A protein surface that places exposed aromatic rings among acidic side chains poses a double problem: a binder must shield the rings from water while leaving the nearby carboxylates solvated or paired with polar partners. The site considered here, on the chi subunit of DNA polymerase III from Gammaproteobacteria, was of this kind. It was addressed with variants of a 72-residue minibinder.

Target sequence: MRIEFYVLSSANPADRLRAACQLAAKGWRHGLPVLLRCTDAAQREALDQLLWTFRAESFIPHSLIEDDANAPVVLALDEEPDVQQGLLINLASNISPHVERFSRVIEIVNQEPDLLAACRENFRTYRQRGYDPKRVEL

Starting binder sequence: GKEEVKEILKEMKEKNQKTIQEYQKINREGKEGKISEEEVREKRRTLKQNFYKWLEEKYKEIEEILKKDLNQ

Here is the predicted structure of the unmutated complex.
Amino acid sequence: MRIEFYVLSSANPADRLRAACQLAAKGWRHGLPVLLRCTDAAQREALDQLLWTFRAESFIPHSLIEDDANAPVVLALDEEPDVQQGLLINLASNISPHVERFSRVIEIVNQEPDLLAACRENFRTYRQRGYDPKRVEL
Amino acid sequence: GKEEVKEILKEMKEKNQKTIQEYQKINREGKEGKISEEEVREKRRTLKQNFYKWLEEKYKEIEEILKKDLNQ
Repeated sequence: MRIEFYVLSSANPADRLRAACQLAAKGWRHGLPVLLRCTDAAQREALDQLLWTFRAESFIPHSLIEDDANAPVVLALDEEPDVQQGLLINLASNISPHVERFSRVIEIVNQEPDLLAACRENFRTYRQRGYDPKRVEL
Repeated sequence: GKEEVKEILKEMKEKNQKTIQEYQKINREGKEGKISEEEVREKRRTLKQNFYKWLEEKYKEIEEILKKDLNQ
């Protein structure tokens, strides 16, 4: 399992959602099933709407997990995923309870202090679990 | 050629806007109690499936236009 922490240079929540959309699109174009793990229902709703509109000519097939758990891009909270061996994009502050289902994990972090603190703790926890997480500066 | 592709892209953008409006209407009707949660999920799934099938046909039209331009 390949784990990467994408660290954004701003604290703007909108930039973090936009990065999630761009990474989901990239995963989809490479044929990976994608799960977007959201912090709460409000963030999931915002992300669902942004996926419709974030690129004028790019219409990413996506669905809420309760509507279609097997869509190419699925938006969830902590529901058990149907997808195996795909890409997890994590917007929540803690490690997904389903992280072992995925072959690739991206943790999206920005400059908000609570997220940075959670990032440090999650990075340590991944290492304690025997993984080798990497940092990617954006 | 390029003008035909531009018209198809415009059509796709307009259809996407209509689809978003219908999606928001389904969600609103669910919140207002006019339809059940199960009906909301089924209507959202059907709407998205129909839109993505329609998009696939439009991408094939674009591919056919581009192939004709290469052969001329």

All structures and outcomes were predictions, unsupported by any measurement of affinity.

In the starting model, binder helices 1 and 2 lay across a target helix bearing D48 and W52, the following loop containing F59, and a stretch running from H62 to D67. Each mutant was made from, and compared with, the best design so far, termed the reference.

## R44K+Y59E

The double mutant R44K+Y59E ranked lower than the starting design. Both positions lay in binder helix 2, where R44 had packed against target D67 and formed a salt bridge with it, while Y59 only grazed target F59. Lysine kept the charge but lacked arginine's broad guanidinium group. The mutant could not be placed reliably on the target, and this comparison alone did not separate the substitutions.

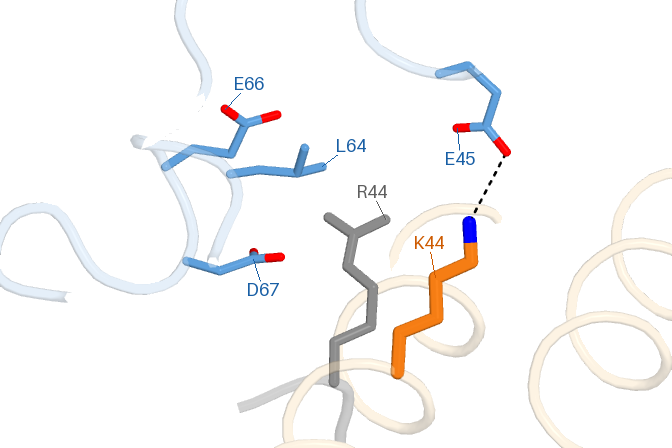
R44K near target E45, L64, E66 and D67, with the old side chain in gray, the new one in orange and target residues in blue. In every panel, a dashed line is a polar contact in that particular model; the text goes by what most predictions agree on, which may be fewer bonds.

## Y59E

On its own, Y59E was predicted to be tolerated, ranking about level with the reference, which was retained. Its binding geometry was uncertain, but the tyrosine's marginal contact with target F59 appeared dispensable. By inference, the preceding loss came from R44K, alone or in combination.

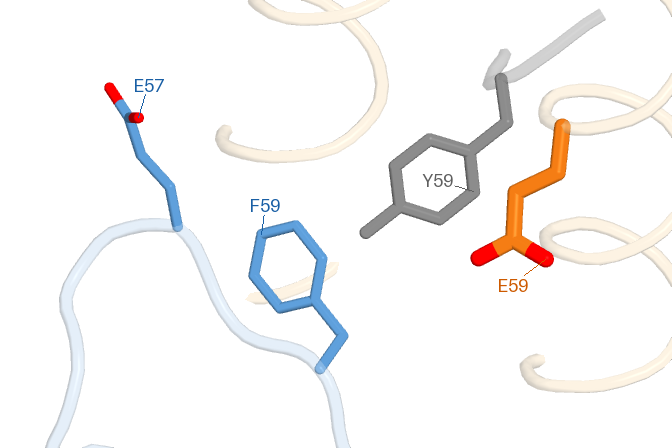
Y59E beside target E57 and F59.

## N16S

N16S was computed to be unfavorable. From helix 1, binder N16 had hydrogen-bonded to the backbone of target W52 and rested against target F59. Serine was probably too short to do both, although no dependable pose was available to confirm this.

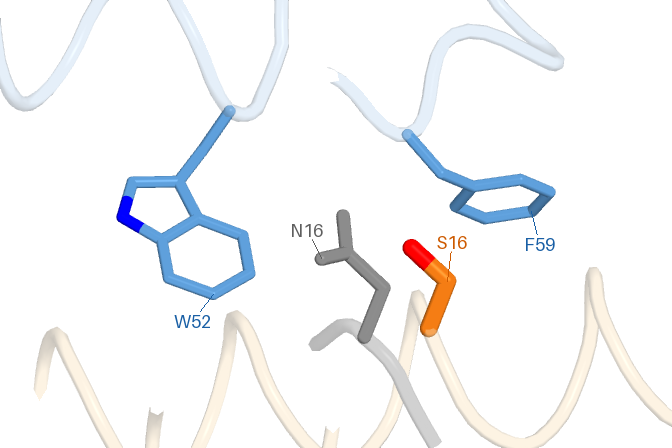
N16S with target W52 and F59.

## M12Y+R44Y

With M12Y+R44Y, the modelled interface deteriorated. Binder M12, in helix 1, had supplied a flexible nonpolar contact to target F59, and binder R44 a countercharge to target D67. Tyrosine introduced a rigid ring at the first site and removed the charge at the second. Either could have been responsible, and the mutant's placement was uncertain.

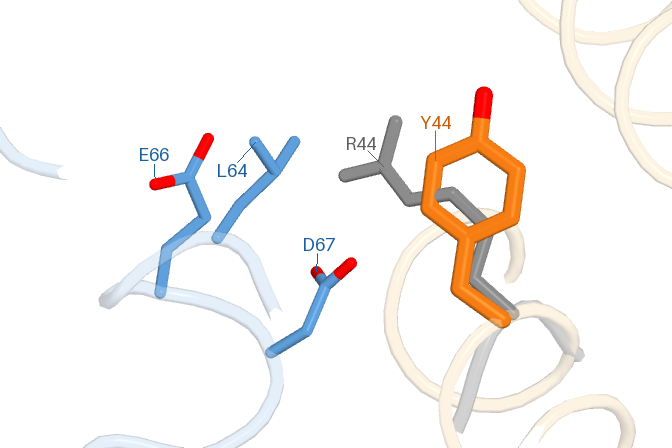
R44Y near target L64, E66 and D67, with the mutant superimposed on the reference pose.

## Y52L

Y52L ranked below the reference. In helix 2, binder Y52 had lain against target I60 and P61 and hydrogen-bonded to the I60 backbone. Leucine offered neither a ring nor a polar group, a plausible cause of the decline, though the complex was not modelled with confidence.

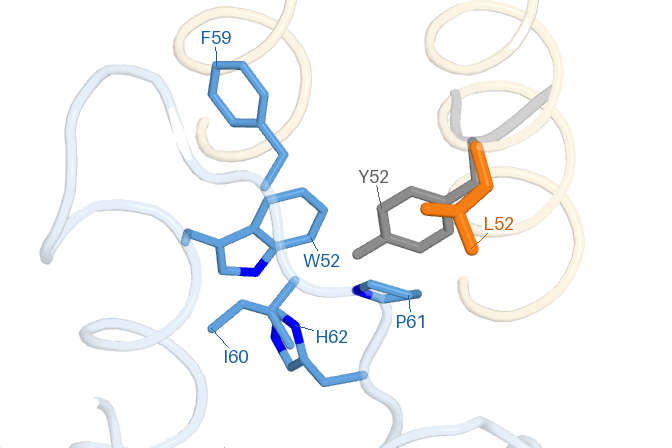
Y52L overlaid on the reference pose, with target W52, F59, I60, P61 and H62.

## I20L

I20L ranked far higher and became the reference. This helix 1 position packed against target W52 both before and after, so the contacts did not explain the size of the gain. Leucine's greater helix propensity, or a better fit once the branch point moved away from the backbone, may have contributed.

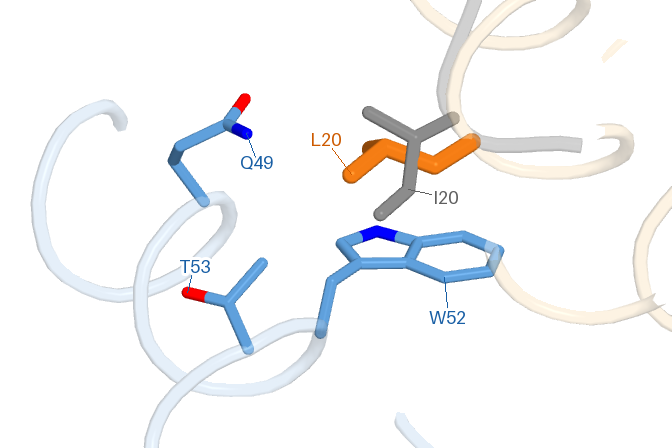
I20L with target Q49, W52 and T53.

## K31A

K31A was predicted to be severely damaging. In the reference, K31 of binder helix 1 formed a salt bridge with target E45, whereas alanine made no persistent contact. Binder R41 also lost its packing on target D67, while binder N16 gained contact with target W52. The ion pair probably helped to anchor this edge of the interface.

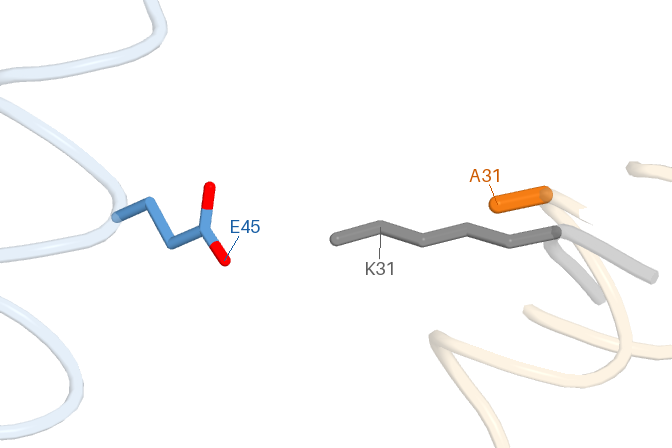
K31A and target E45.

## R44H+L55I

The modelled interface deteriorated sharply with R44H+L55I, and no reliable pose emerged. Histidine, shorter and mostly neutral, was unlikely to reproduce the salt bridge from binder R44 to target D67. Isoleucine placed a β-branched residue in helix 2, where L55 had packed on target F59. Their individual costs could not be resolved.

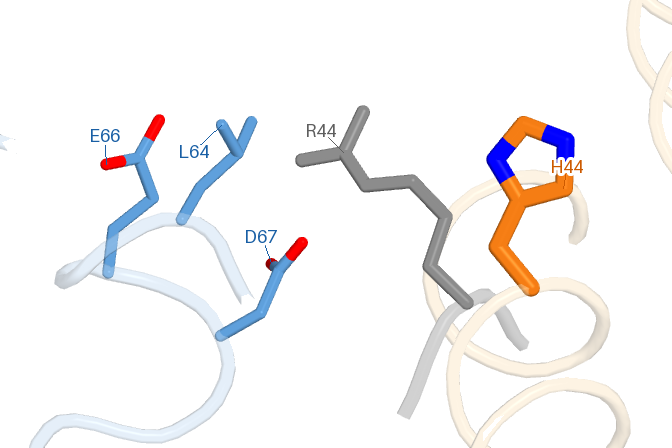
R44H near target L64, E66 and D67.

## Y23K

Y23K ranked far lower than the reference. Binder Y23, in helix 1, had served both chemistries of the site, packing against target D48 and W52 while hydrogen-bonding to D48. Lysine could in principle pair with the acid but offered the tryptophan no flat surface. The mutant's orientation on the target remained undetermined.

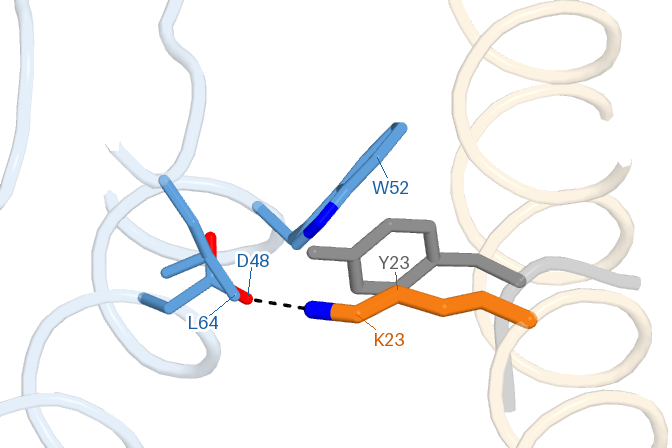
Y23K with target D48, W52 and L64.

## Y23F

Y23F was computed to be strongly unfavorable. Phenylalanine preserved the ring and removed only the hydroxyl that had bonded to target D48. Although the mutant gave no trustworthy pose, so large a response to so small a change suggested that this hydrogen bond was important.

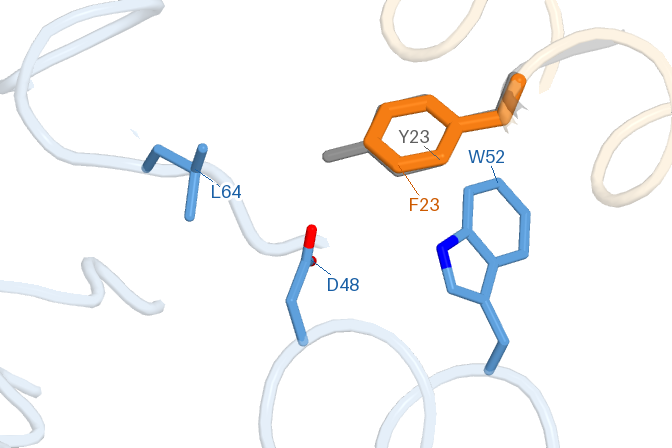
Y23F with target D48, W52 and L64.

## Y59K

Y59K was predicted to be advantageous and joined I20L in the reference. The binder's tyrosine had brushed target F59, and the lysine made an equally faint contact with target W28, which hardly accounted for the gain. A positive charge may have suited the generally acidic site, but the neutral result of Y59E argued against a simple charge rule.

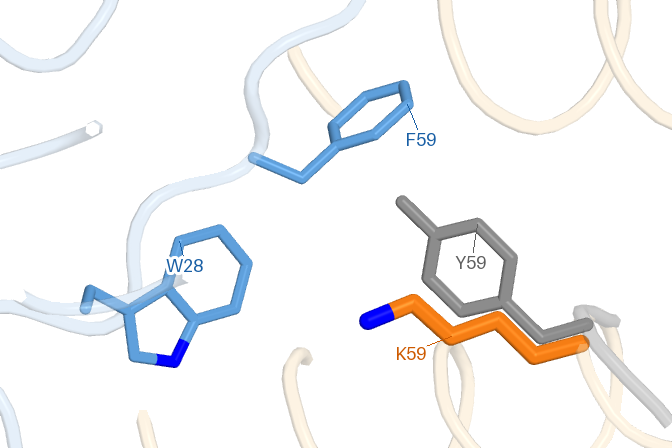
Y59K beside target W28 and F59.

## F51S

F51S ranked far below the new reference. Binder F51, in helix 2, had packed against target W52, which serine scarcely reached. The surrounding contacts shifted: binder M12 and N16 left target F59, and binder K48 lost its hydrogen bond to the target H62 backbone. New contacts, from binder L9 to target E57 and from binder N16 and L47 to target W52, did not compensate. The phenyl ring thus appeared to support the wider interface.

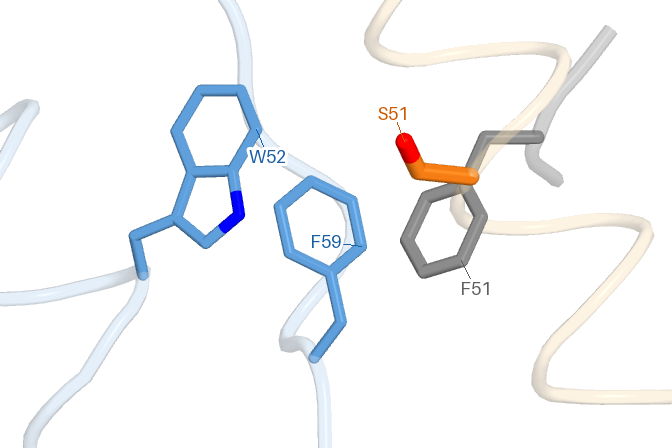
F51S with target W52 and F59.

## K13I+L20F

The modelled interface improved with K13I+L20F, and both helix 1 substitutions were carried forward. Binder K13 had only skimmed target A56 and F59, whereas I13 packed on A56. Binder F20 extended the leucine's contact with target W52 to Q49 and T53. Broader nonpolar coverage apparently outweighed the loss of polar links from binder Q24 to target Q49 and from binder K48 to target D48 and H62, but neither substitution could be credited alone.

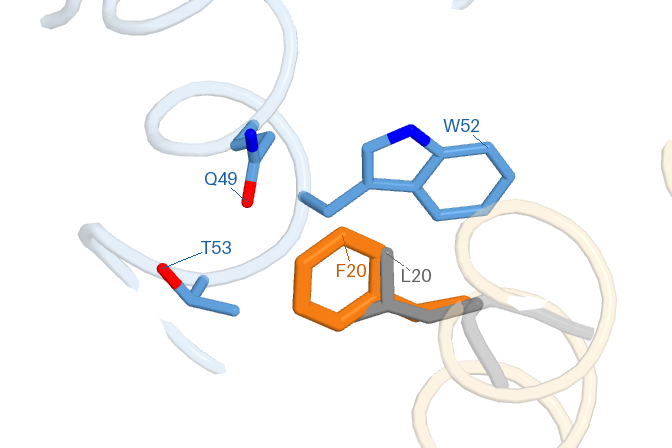
L20F with target Q49, W52 and T53.

## Y23K in the I13 and F20 background

Introduced into the updated reference, Y23K was again predicted to be highly damaging. Here the lysine replaced tyrosine's hydrogen bond with salt bridges to target E45 and D48 and still touched target W52, as binder N16 now did too. However, binder K31 lost its own bridge to E45. The lysines may have competed, and ion pairing seemed a poor replacement for a hydroxyl held on a rigid ring.

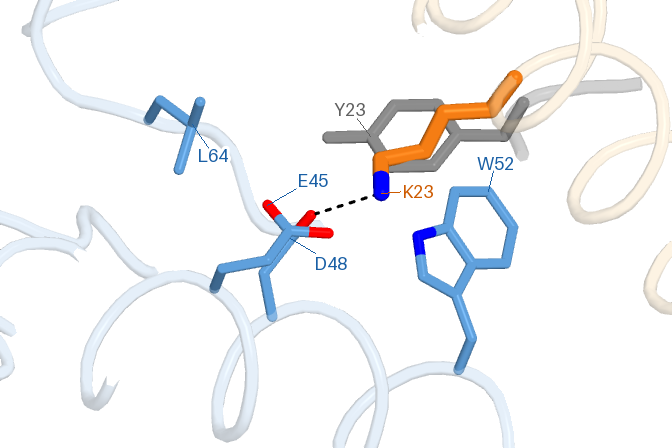
Y23K among target E45, D48, W52 and L64.

## F20Q

F20Q ranked lower. The binder's glutamine stayed against target W52 but gave up the packing on target Q49 and T53. A flexible amide presumably covered this face of the target helix less effectively than a phenyl ring.

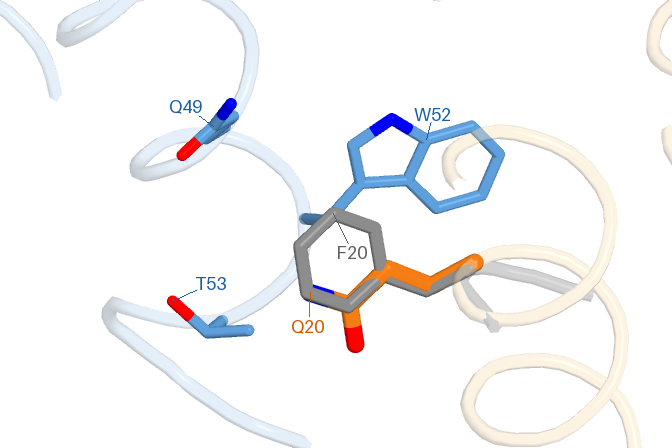
F20Q with target Q49, W52 and T53.

## Y52H

Y52H left the ranking essentially unchanged and was not adopted. Histidine kept the contact with target P61 but lost the hydrogen bonds to the target backbone at I60 and H62. Binder K48 gained packing and a hydrogen bond with H62, perhaps in compensation, while binder R45 ceased to pack on target D67. Together with Y52L, tested in an earlier background, this suggested that a planar ring mattered more here than the hydroxyl.

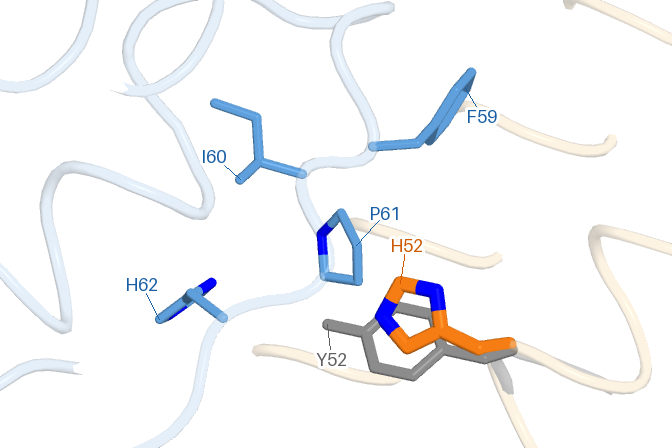
Y52H beside target F59, I60, P61 and H62.

## K31R

K31R was computed to be neutral, and the reference kept its lysine. Arginine preserved the salt bridge to target E45. In light of K31A, this binder position seemed to need a long cationic side chain, with either basic residue sufficient.

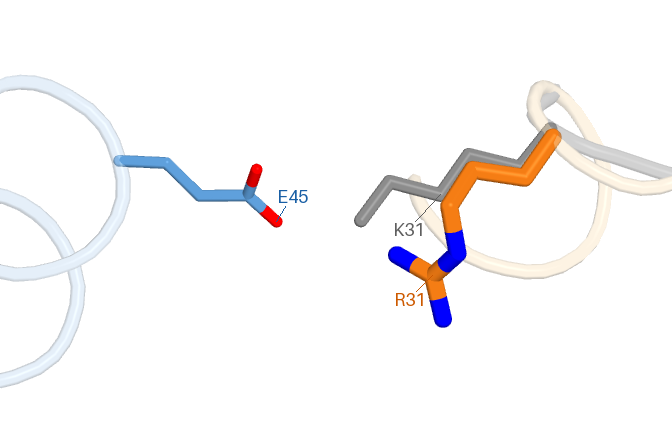
K31R and target E45.

## F20V

With F20V, the modelled interface deteriorated. Like glutamine, valine contacted target W52 but no longer Q49 or T53. Hydrophobicity alone therefore appeared insufficient at binder position 20, and valine's short, β-branched shape probably fitted poorly, consistent with the earlier preference for leucine over isoleucine.

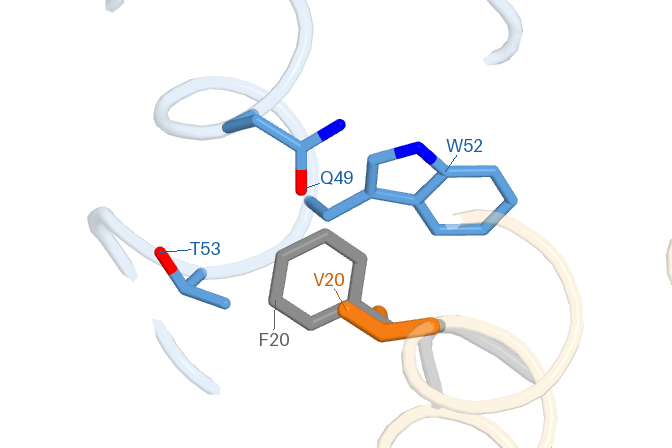
F20V with target Q49, W52 and T53.

## L55F

L55F was computed to be unfavorable. Either residue packed on target F59 from binder helix 2, but in the mutant binder I13 also reached F59 and binder R45 lost its packing on target D67. The larger ring may have shifted the binder slightly, at the expense of the opposite edge.

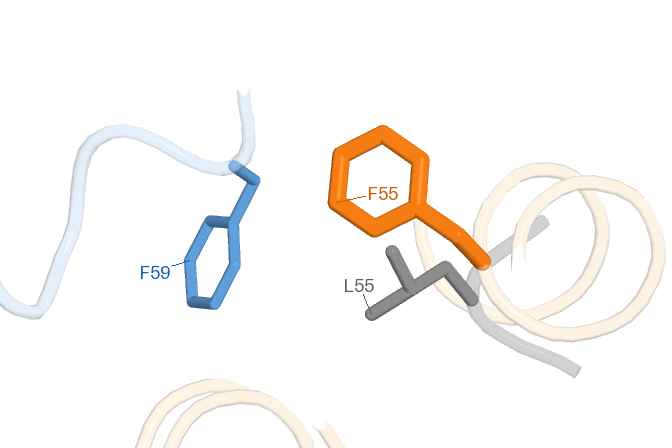
L55F against target F59.

## Requirements of the site

The best design overall carried K13I+I20F+Y59K relative to the start. It ranked far higher than the starting design, and its interface was predicted with confidence.

Final binder sequence: GKEEVKEILKEMIEKNQKTFQEYQKINREGKEGKISEEEVREKRRTLKQNFYKWLEEKKKEIEEILKKDLNQ

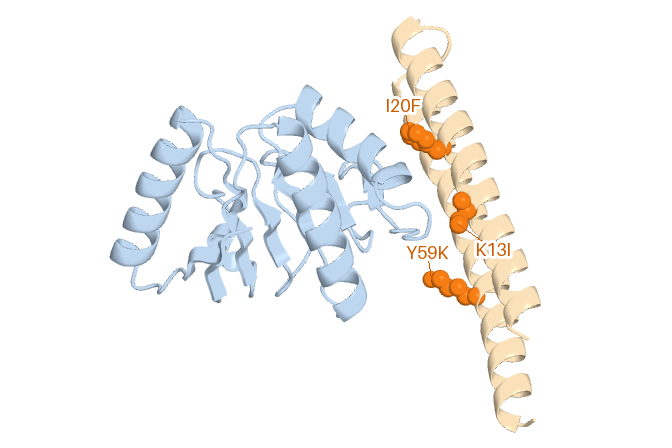
The final complex, with the target in pale blue, the binder in pale orange and side chains that differ from the start as orange spheres.

The predictions favored a closely fitted, largely nonpolar cover over target W52 and F59. Binder T19, F20, Y23, K48 and F51 surrounded the tryptophan, with large rings preferred at positions 20 and 51, and tyrosine at 23, where its hydroxyl reached target D48. Binder M12, N16 and L55 covered F59, with asparagine also bonding to the target backbone and leucine preferred to a bulkier ring. Binder I13 met target A56, and either tyrosine or histidine at binder position 52 served against target P61.

Around this core, the models favored lysine or arginine at binder position 31 opposite target E45 and, less directly, arginine at 44 opposite target D67, flanked by binder R41 and R45. Lysine was preferred at binder position 59, for reasons that remained unclear. The changes to avoid, on these predictions, were shrinking the side chains around target W52, replacing binder Y23 even with phenylalanine or a cation, and leaving the target's acidic rim without its countercharges.